# Side-chain substitutions in a minibinder for a phage tail protein

The target was a phage tail protein from Enterobacteriaceae, or possibly one domain of it: MENYYYSPKENIFYPTSIRRLYEQANSWPSECTPVSDAIFEEFSDIPKGKQRIVGKDGMPALIDIPIKE

The starting design was a helical minibinder of 87 residues: SSEAAARAKYLEMFKELAAKGADGLDEMFTGIPGVRVEYIRTFEKAIKDLKNDSDVRKELFPLISYVESGDFKSALDAIKKLIELLA

In silico complex, binder last:
């Protein structure tokens, strides 16, 4: 059992250990995929200048924040 | 009780976080490797430790999302409310 799920719709990770509490609050996402701890850590520990987006495969990806003129 | 001790511990943590302000939270969570993930896991543990306080849990759920998504202004507002609820 993985420790986290990723919701591409919300672009947010949800912890498995408190899933029941999210369900009681009607806030567990309807579409989500279990992910490894490594994926959670890499895509939640986002450095300055980067942002997380939803990749084409429904998994998280990091891109540079666009530079304004 | 053990929940009372947990409340006191989390209250002190939230006071320290609120003192940083939204800019301070941003600098800490985005500027120090691993800190953001560590605090997200700490808030998850707080939900489990404080399961008998539905008002506190109600604020902890969105706090996790605000920190994860980088909305540190909303995170600060949630933290301030948590301080009031835990006091």

The site on the target combined strand residues (Y4, I12, F13, P15 and R52) with two stretches of helix and loop, one from S17 to A25 and the other from F40 to K48. Helix 3 of the binder spanned the site, with R36 and V37 near target S44, E44 against target Y4 and P15, and I47 beside target I18. Helix 4 placed F61 against target L21 and Y22, and E68 against target I12 and F13, while T30 in helix 2 met target K48.

All structures and outcomes described here are computed predictions, and none was measured experimentally. In each round, one substitution was compared with the best design so far, called the working design.

## Helices 3 and 4 against the target's strands

Round 1 tested R41H, and by the model's reckoning the variant was a weaker binder than the starting design. Binder R41, in helix 3, had only grazed target Y4. The histidine variant could not be placed reliably on the target, so the contacts did not explain the loss.

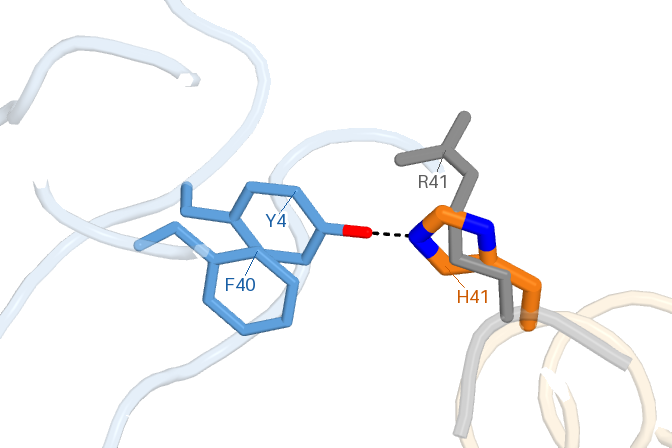
R41H is shown with target Y4 and F40, with the old side chain in gray, the new one in orange and the target's residues in blue. The close-ups each come from a single predicted structure, whose polar contacts are dashed; only those that persist from model to model count as bonds in the text.

In round 2, the predicted effect of E44D on binding was unfavorable. Binder E44 had formed a hydrogen bond to target Y4 and rested against target Y4, P15 and I18. Aspartate keeps the charge but is shorter by one methylene group, so it may have fallen short of these partners, although no dependable structure was obtained to confirm this.

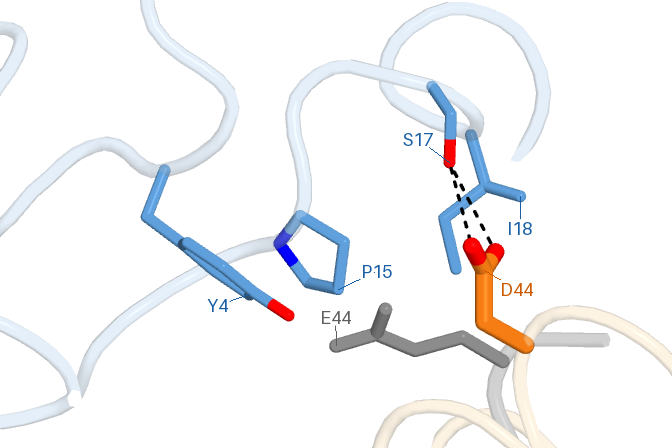
E44D is shown with target Y4, P15, S17 and I18.

The substitution in round 3, S65I, was expected to weaken the complex. Binder S65, in helix 4, had made only glancing contact with target I12. A larger, branched side chain may have been hard to accommodate there, but the variant's position on the target remained uncertain.

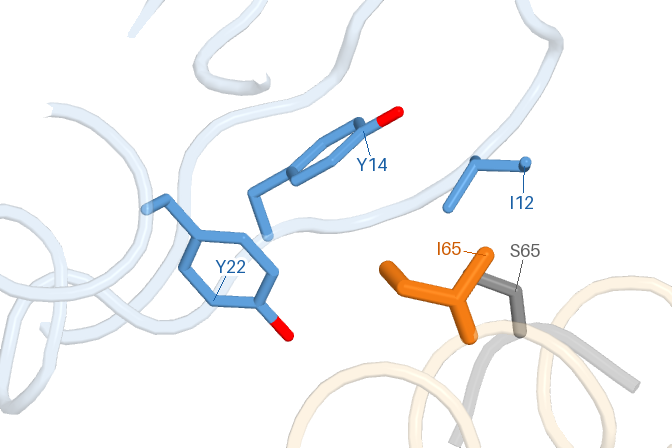
S65I is shown with target I12, Y14 and Y22.

## Helix 2 and the loop around target K48

Introducing G31W in round 4 loosened the design's modelled grip on the target. Binder G31 had no lasting contact with the target, and no trustworthy arrangement emerged for the variant. Exchanging the smallest residue for the largest could have crowded helix 2 or its surroundings.

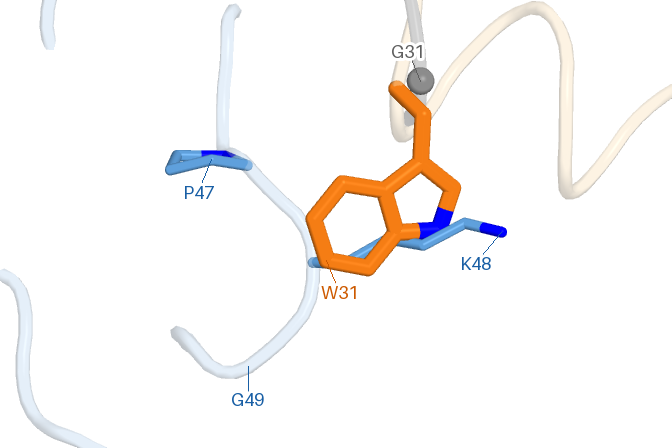
G31W is shown with target P47, K48 and G49, with the variant laid onto the earlier design's pose.

Round 5 assessed T30I, and the computed verdict was a loss. Binder T30 had lain against target K48. Isoleucine keeps threonine's branching but replaces its hydroxyl with a larger, nonpolar group. Either size or polarity might have mattered, and the complex was too uncertain to distinguish them. The starting sequence remained the working design.

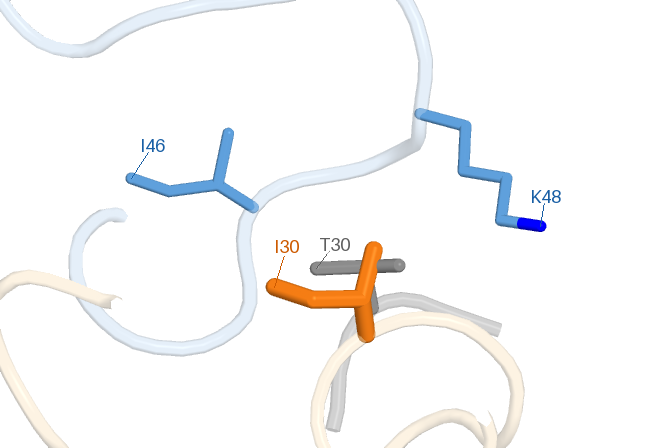
T30I is shown with target I46 and K48.

## The surface around target F13 and F40

Round 6 tested E68Q, which the model judged a far stronger binder than the working design. Binder E68 had packed against target I12 and F13, hydrogen-bonded to the backbone of target F13 and formed a salt bridge with target R52. Glutamine kept the packing and the backbone bond, and met target R52 through a hydrogen bond instead. Elsewhere, binder V37 lost contact with target F40.

A neutral amide is cheaper to withdraw from water than a carboxylate, and it can donate hydrogen bonds as well as accept them. Beside nonpolar side chains and backbone groups, these properties plausibly outweighed the salt bridge. E68Q was carried forward.

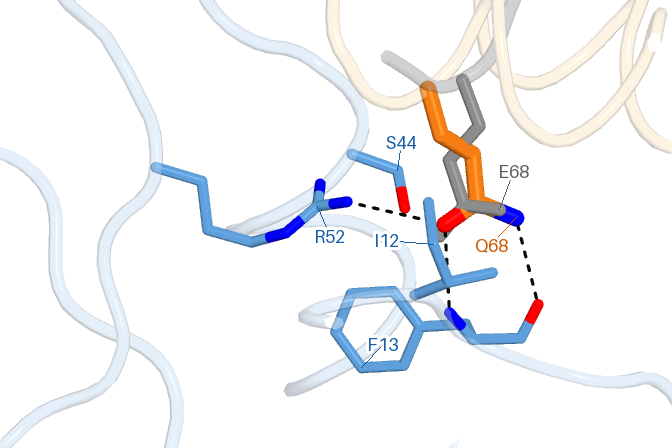
E68Q is shown with target I12, F13, S44 and R52.

In round 7, I40Y had an unfavorable effect on predicted binding. Binder I40, in helix 3, had rested on target F40. Tyrosine touched target Y4, F13 and P15 as well, and hydrogen-bonded to the backbone of target F13. New hydrogen bonds also joined binder R41 to target Y4, and binder E44 and K48 to target S17.

However, binder T30 lost its packing and backbone hydrogen bond with target K48, and binder R36 lost its bond to the backbone of target I46. The bulky ring may have gained its contacts at the expense of more valuable ones along that loop.

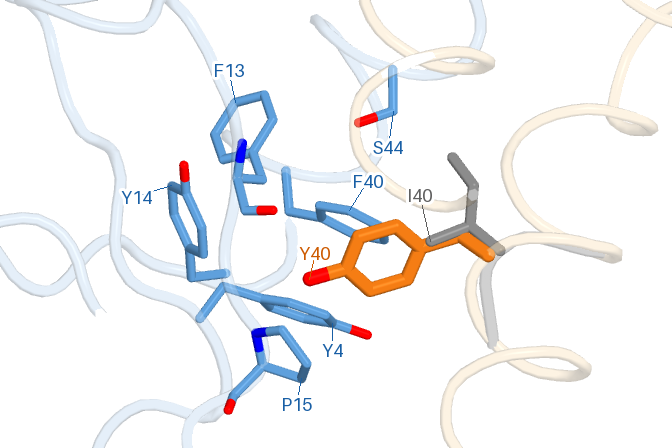
I40Y is shown with target Y4, F13, Y14, P15, F40 and S44.

Q68N, in round 8, was expected to weaken the complex greatly. Asparagine still touched target I12 and formed hydrogen bonds with target R52, but it lost both the packing and the backbone bond at target F13. Taken with round 6, this suggested that the position needed a neutral amide on a side chain long enough to reach that residue.

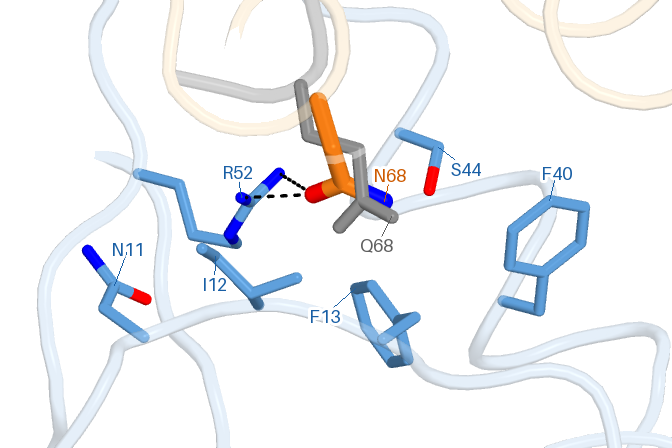
Q68N is shown with target N11, I12, F13, F40, S44 and R52.

Grafting I40L onto the working design in round 9 improved its predicted grip. Leucine lay against target F40, as isoleucine had. Binder E44 gained a hydrogen bond to target S17 and lost its packing against target Y4, while the bond from binder Q68 to target R52 gave way to one involving the backbone.

Leucine branches farther from the main chain than isoleucine and generally suits a helix better, so it may have improved the fit without tyrosine's bulk. I40L joined E68Q in the working design.

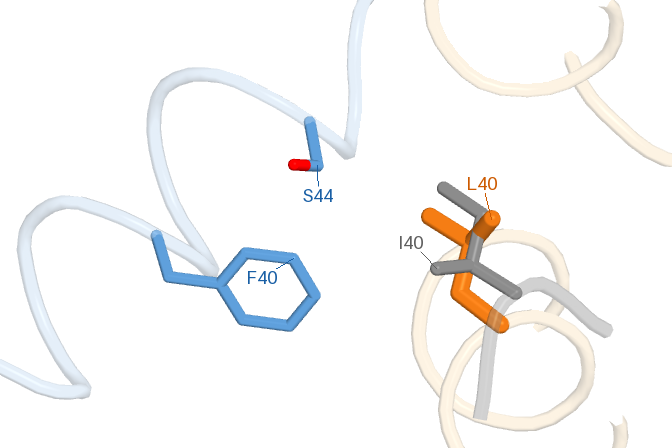
I40L is shown with target F40 and S44.

## Along helix 3

Round 10 assessed I47A, and the computed verdict was roughly neutral. Alanine preserved the contact that binder I47 had made with target I18, and binder S65 came to rest against target I12. A large side chain appeared unnecessary at position 47, but with no clear gain, isoleucine was retained.

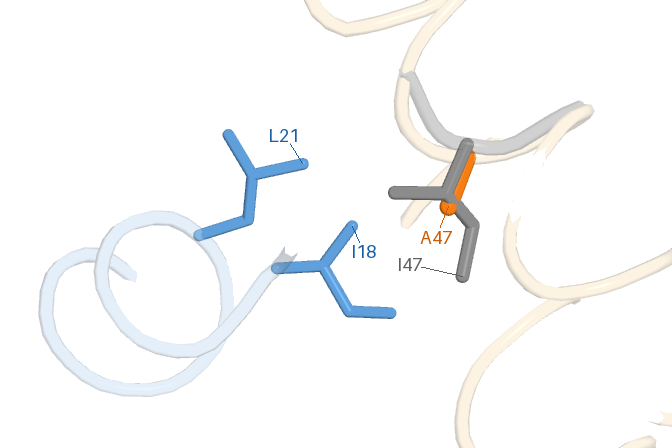
I47A is shown with target I18 and L21.

Round 11 tested V37H, by the model's reckoning a far weaker binder than the working design. Binder V37 had fitted against target E41, S44 and D45. Histidine packed against target F40, E41 and D45 and hydrogen-bonded to target S44, while binder E44 and I47 gained contacts with target I18 and L21, respectively.

Packing was lost, however, between binder T30 and target K48 and between binder R41 and target E41. The larger, more polar ring probably disturbed a close fit that suited valine.

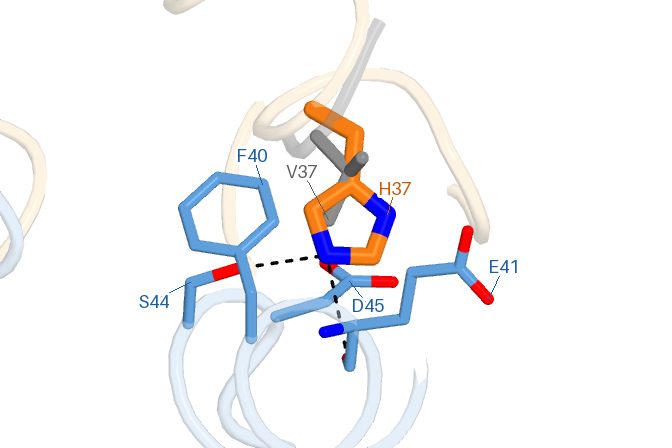
V37H is shown with target F40, E41, S44 and D45.

In round 12, the predicted effect of R36E was strongly unfavorable. Binder R36 had hydrogen-bonded to the backbone of target S44 and I46, whereas glutamate only brushed target S44. Binder T30 also lost its packing against target K48. Arginine can donate hydrogen bonds to backbone carbonyls and a carboxylate cannot, which probably accounted for much of the loss.

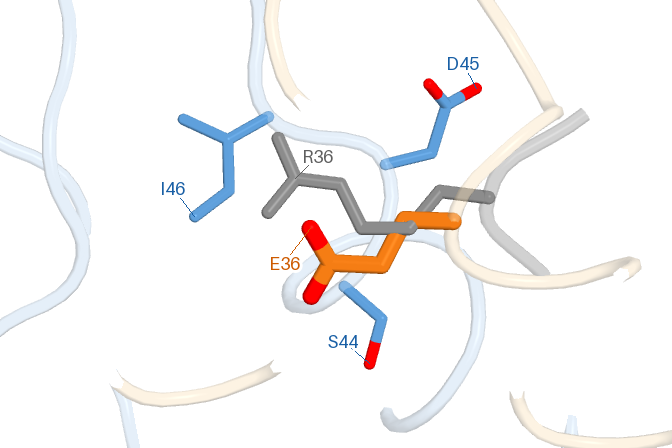
R36E is shown with target S44, D45 and I46.

E44Q, in round 13, was expected to weaken the complex. Glutamine kept the hydrogen bond to target Y4 and the contact with target P15 but lost the bond to target S17. Binder I47 gained a contact with target L21. Since aspartate had also fared worse, position 44 seemed to benefit from both the length and the carboxylate of glutamate. The same exchange thus had opposite predicted effects at binder positions 44 and 68.

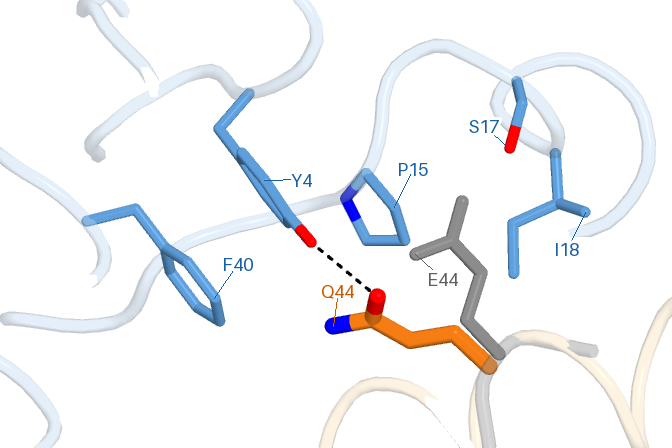
E44Q is shown with target Y4, P15, S17, I18 and F40.

Introducing V35T in round 14 left the modelled grip essentially unchanged. Binder V35 had no persistent partner on the target, and the similarly shaped threonine only skimmed target D45. An added hydroxyl apparently mattered little at this margin of the interface, and valine stayed.

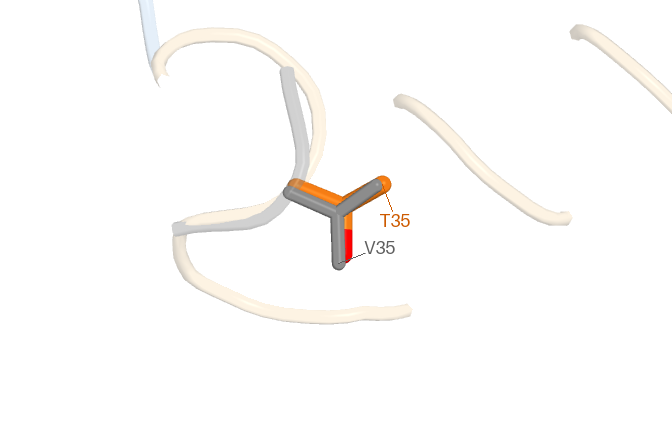
V35T is shown with no target residue near enough to be drawn.

## The two flanks, near target L21 and S44

Round 15 assessed R57V, and the computed verdict was a gain. Binder R57, in helix 4, had leaned on target L21, whereas valine made no sustained contact with the target. Binder Q68 returned to its earlier hydrogen bond with target R52, and binder R36 lost its bond to the backbone of target S44 while keeping the one to target I46.

These contacts did not readily explain the improvement, which may have been indirect. R57V was carried forward with E68Q and I40L.

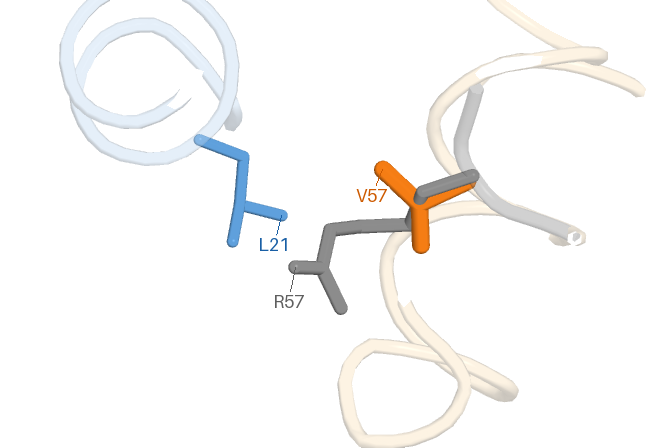
R57V is shown with target L21.

Round 16 tested R36L, which the model rated a far weaker binder than the working design. Leucine lost arginine's bond to the backbone of target I46 and found no stable contact in its place. The binder shifted, its T30 losing both packing and backbone bonding with target K48, and its E44 losing the hydrogen bond to target Y4.

With both an acidic and a nonpolar replacement faring poorly, arginine's reach and hydrogen-bond donors appeared to anchor this end of the interface.

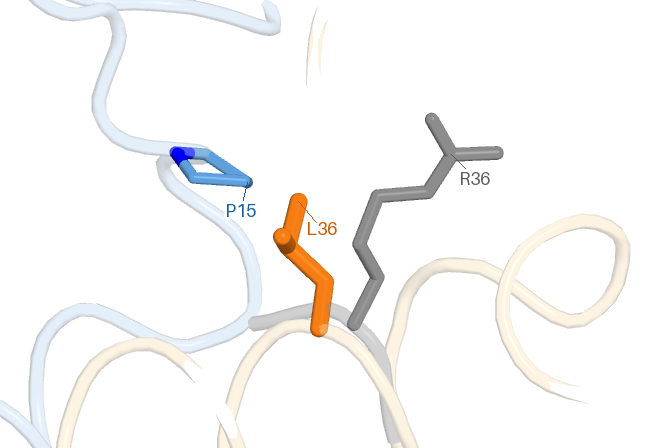
R36L is shown with target P15, with the old binder laid onto the new pose.

In round 17, I64T had no appreciable effect on predicted binding. Isoleucine and threonine alike made only marginal contact from helix 4 to target Y22, and binder K48 gained a hydrogen bond to target S17. Position 64 seemed too lightly engaged for the change in polarity to matter, so isoleucine was kept.

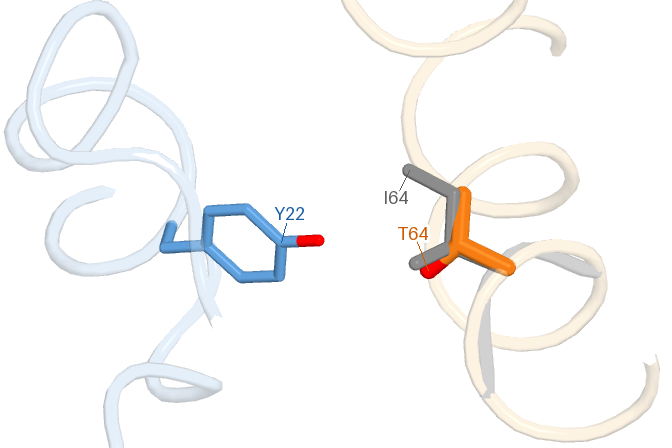
I64T is shown with target Y22.

R41Y, in round 18, was expected to leave the complex about as stable as before. Binder R41 had packed against target E41 and formed a salt bridge with it. Tyrosine hydrogen-bonded to that residue and lay against target Y4, F40 and E41, while binder K58 gained a contact with target A25. The broader packing may have offset the lost salt bridge, as the smaller histidine perhaps could not in the starting design. R41Y was not adopted.

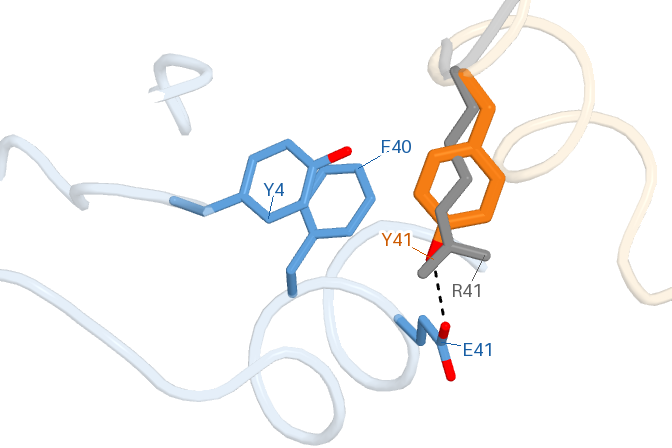
R41Y is shown with target Y4, F40 and E41.

## The interface as a whole

The best design of the series carried I40L, R57V and E68Q. It had a confidently modelled interface and was predicted to bind far better than the start.

Its sequence was: SSEAAARAKYLEMFKELAAKGADGLDEMFTGIPGVRVEYLRTFEKAIKDLKNDSDVVKELFPLISYVQSGDFKSALDAIKKLIELLA

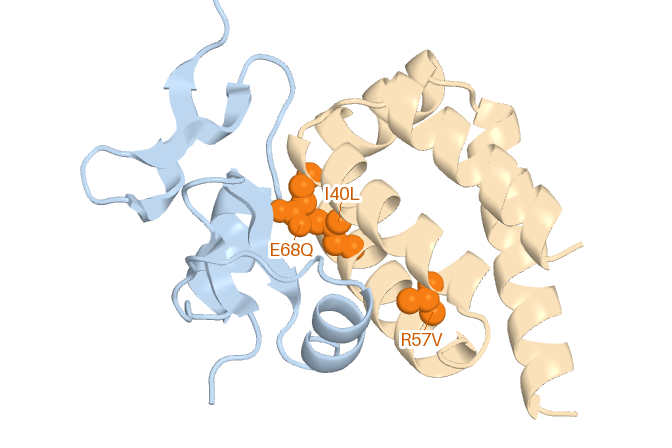
The whole final complex is shown with the target in pale blue, the binder in pale orange and the side chains that differ from the start as orange spheres.

The predictions favored three polar anchors on the binder: arginine at 36 for the backbone of target I46, glutamate at 44 for target Y4 and S17, and glutamine at 68 for target R52 and the backbone of target F13. Between them, they favored modest nonpolar side chains, with valine at 37 against target E41, S44 and D45, and leucine at 40 against target F40.

At the edges, threonine was preferred to isoleucine at binder position 30, and valine to arginine at 57. Binder F61 covered target L21, Y22 and A25, although it was never varied. Binder positions 35, 47 and 64 tolerated the replacements tried, and position 41 accepted tyrosine.

The predictions disfavored shortening the binder's side chain at 44 or 68, removing the arginine at 36, placing histidine at 41, or adding bulk at 31, 37, 40 or 65. Extra contacts alone were a poor guide, and every variant seen to lose the packing between binder T30 and target K48 was predicted to bind less well, whatever it gained elsewhere.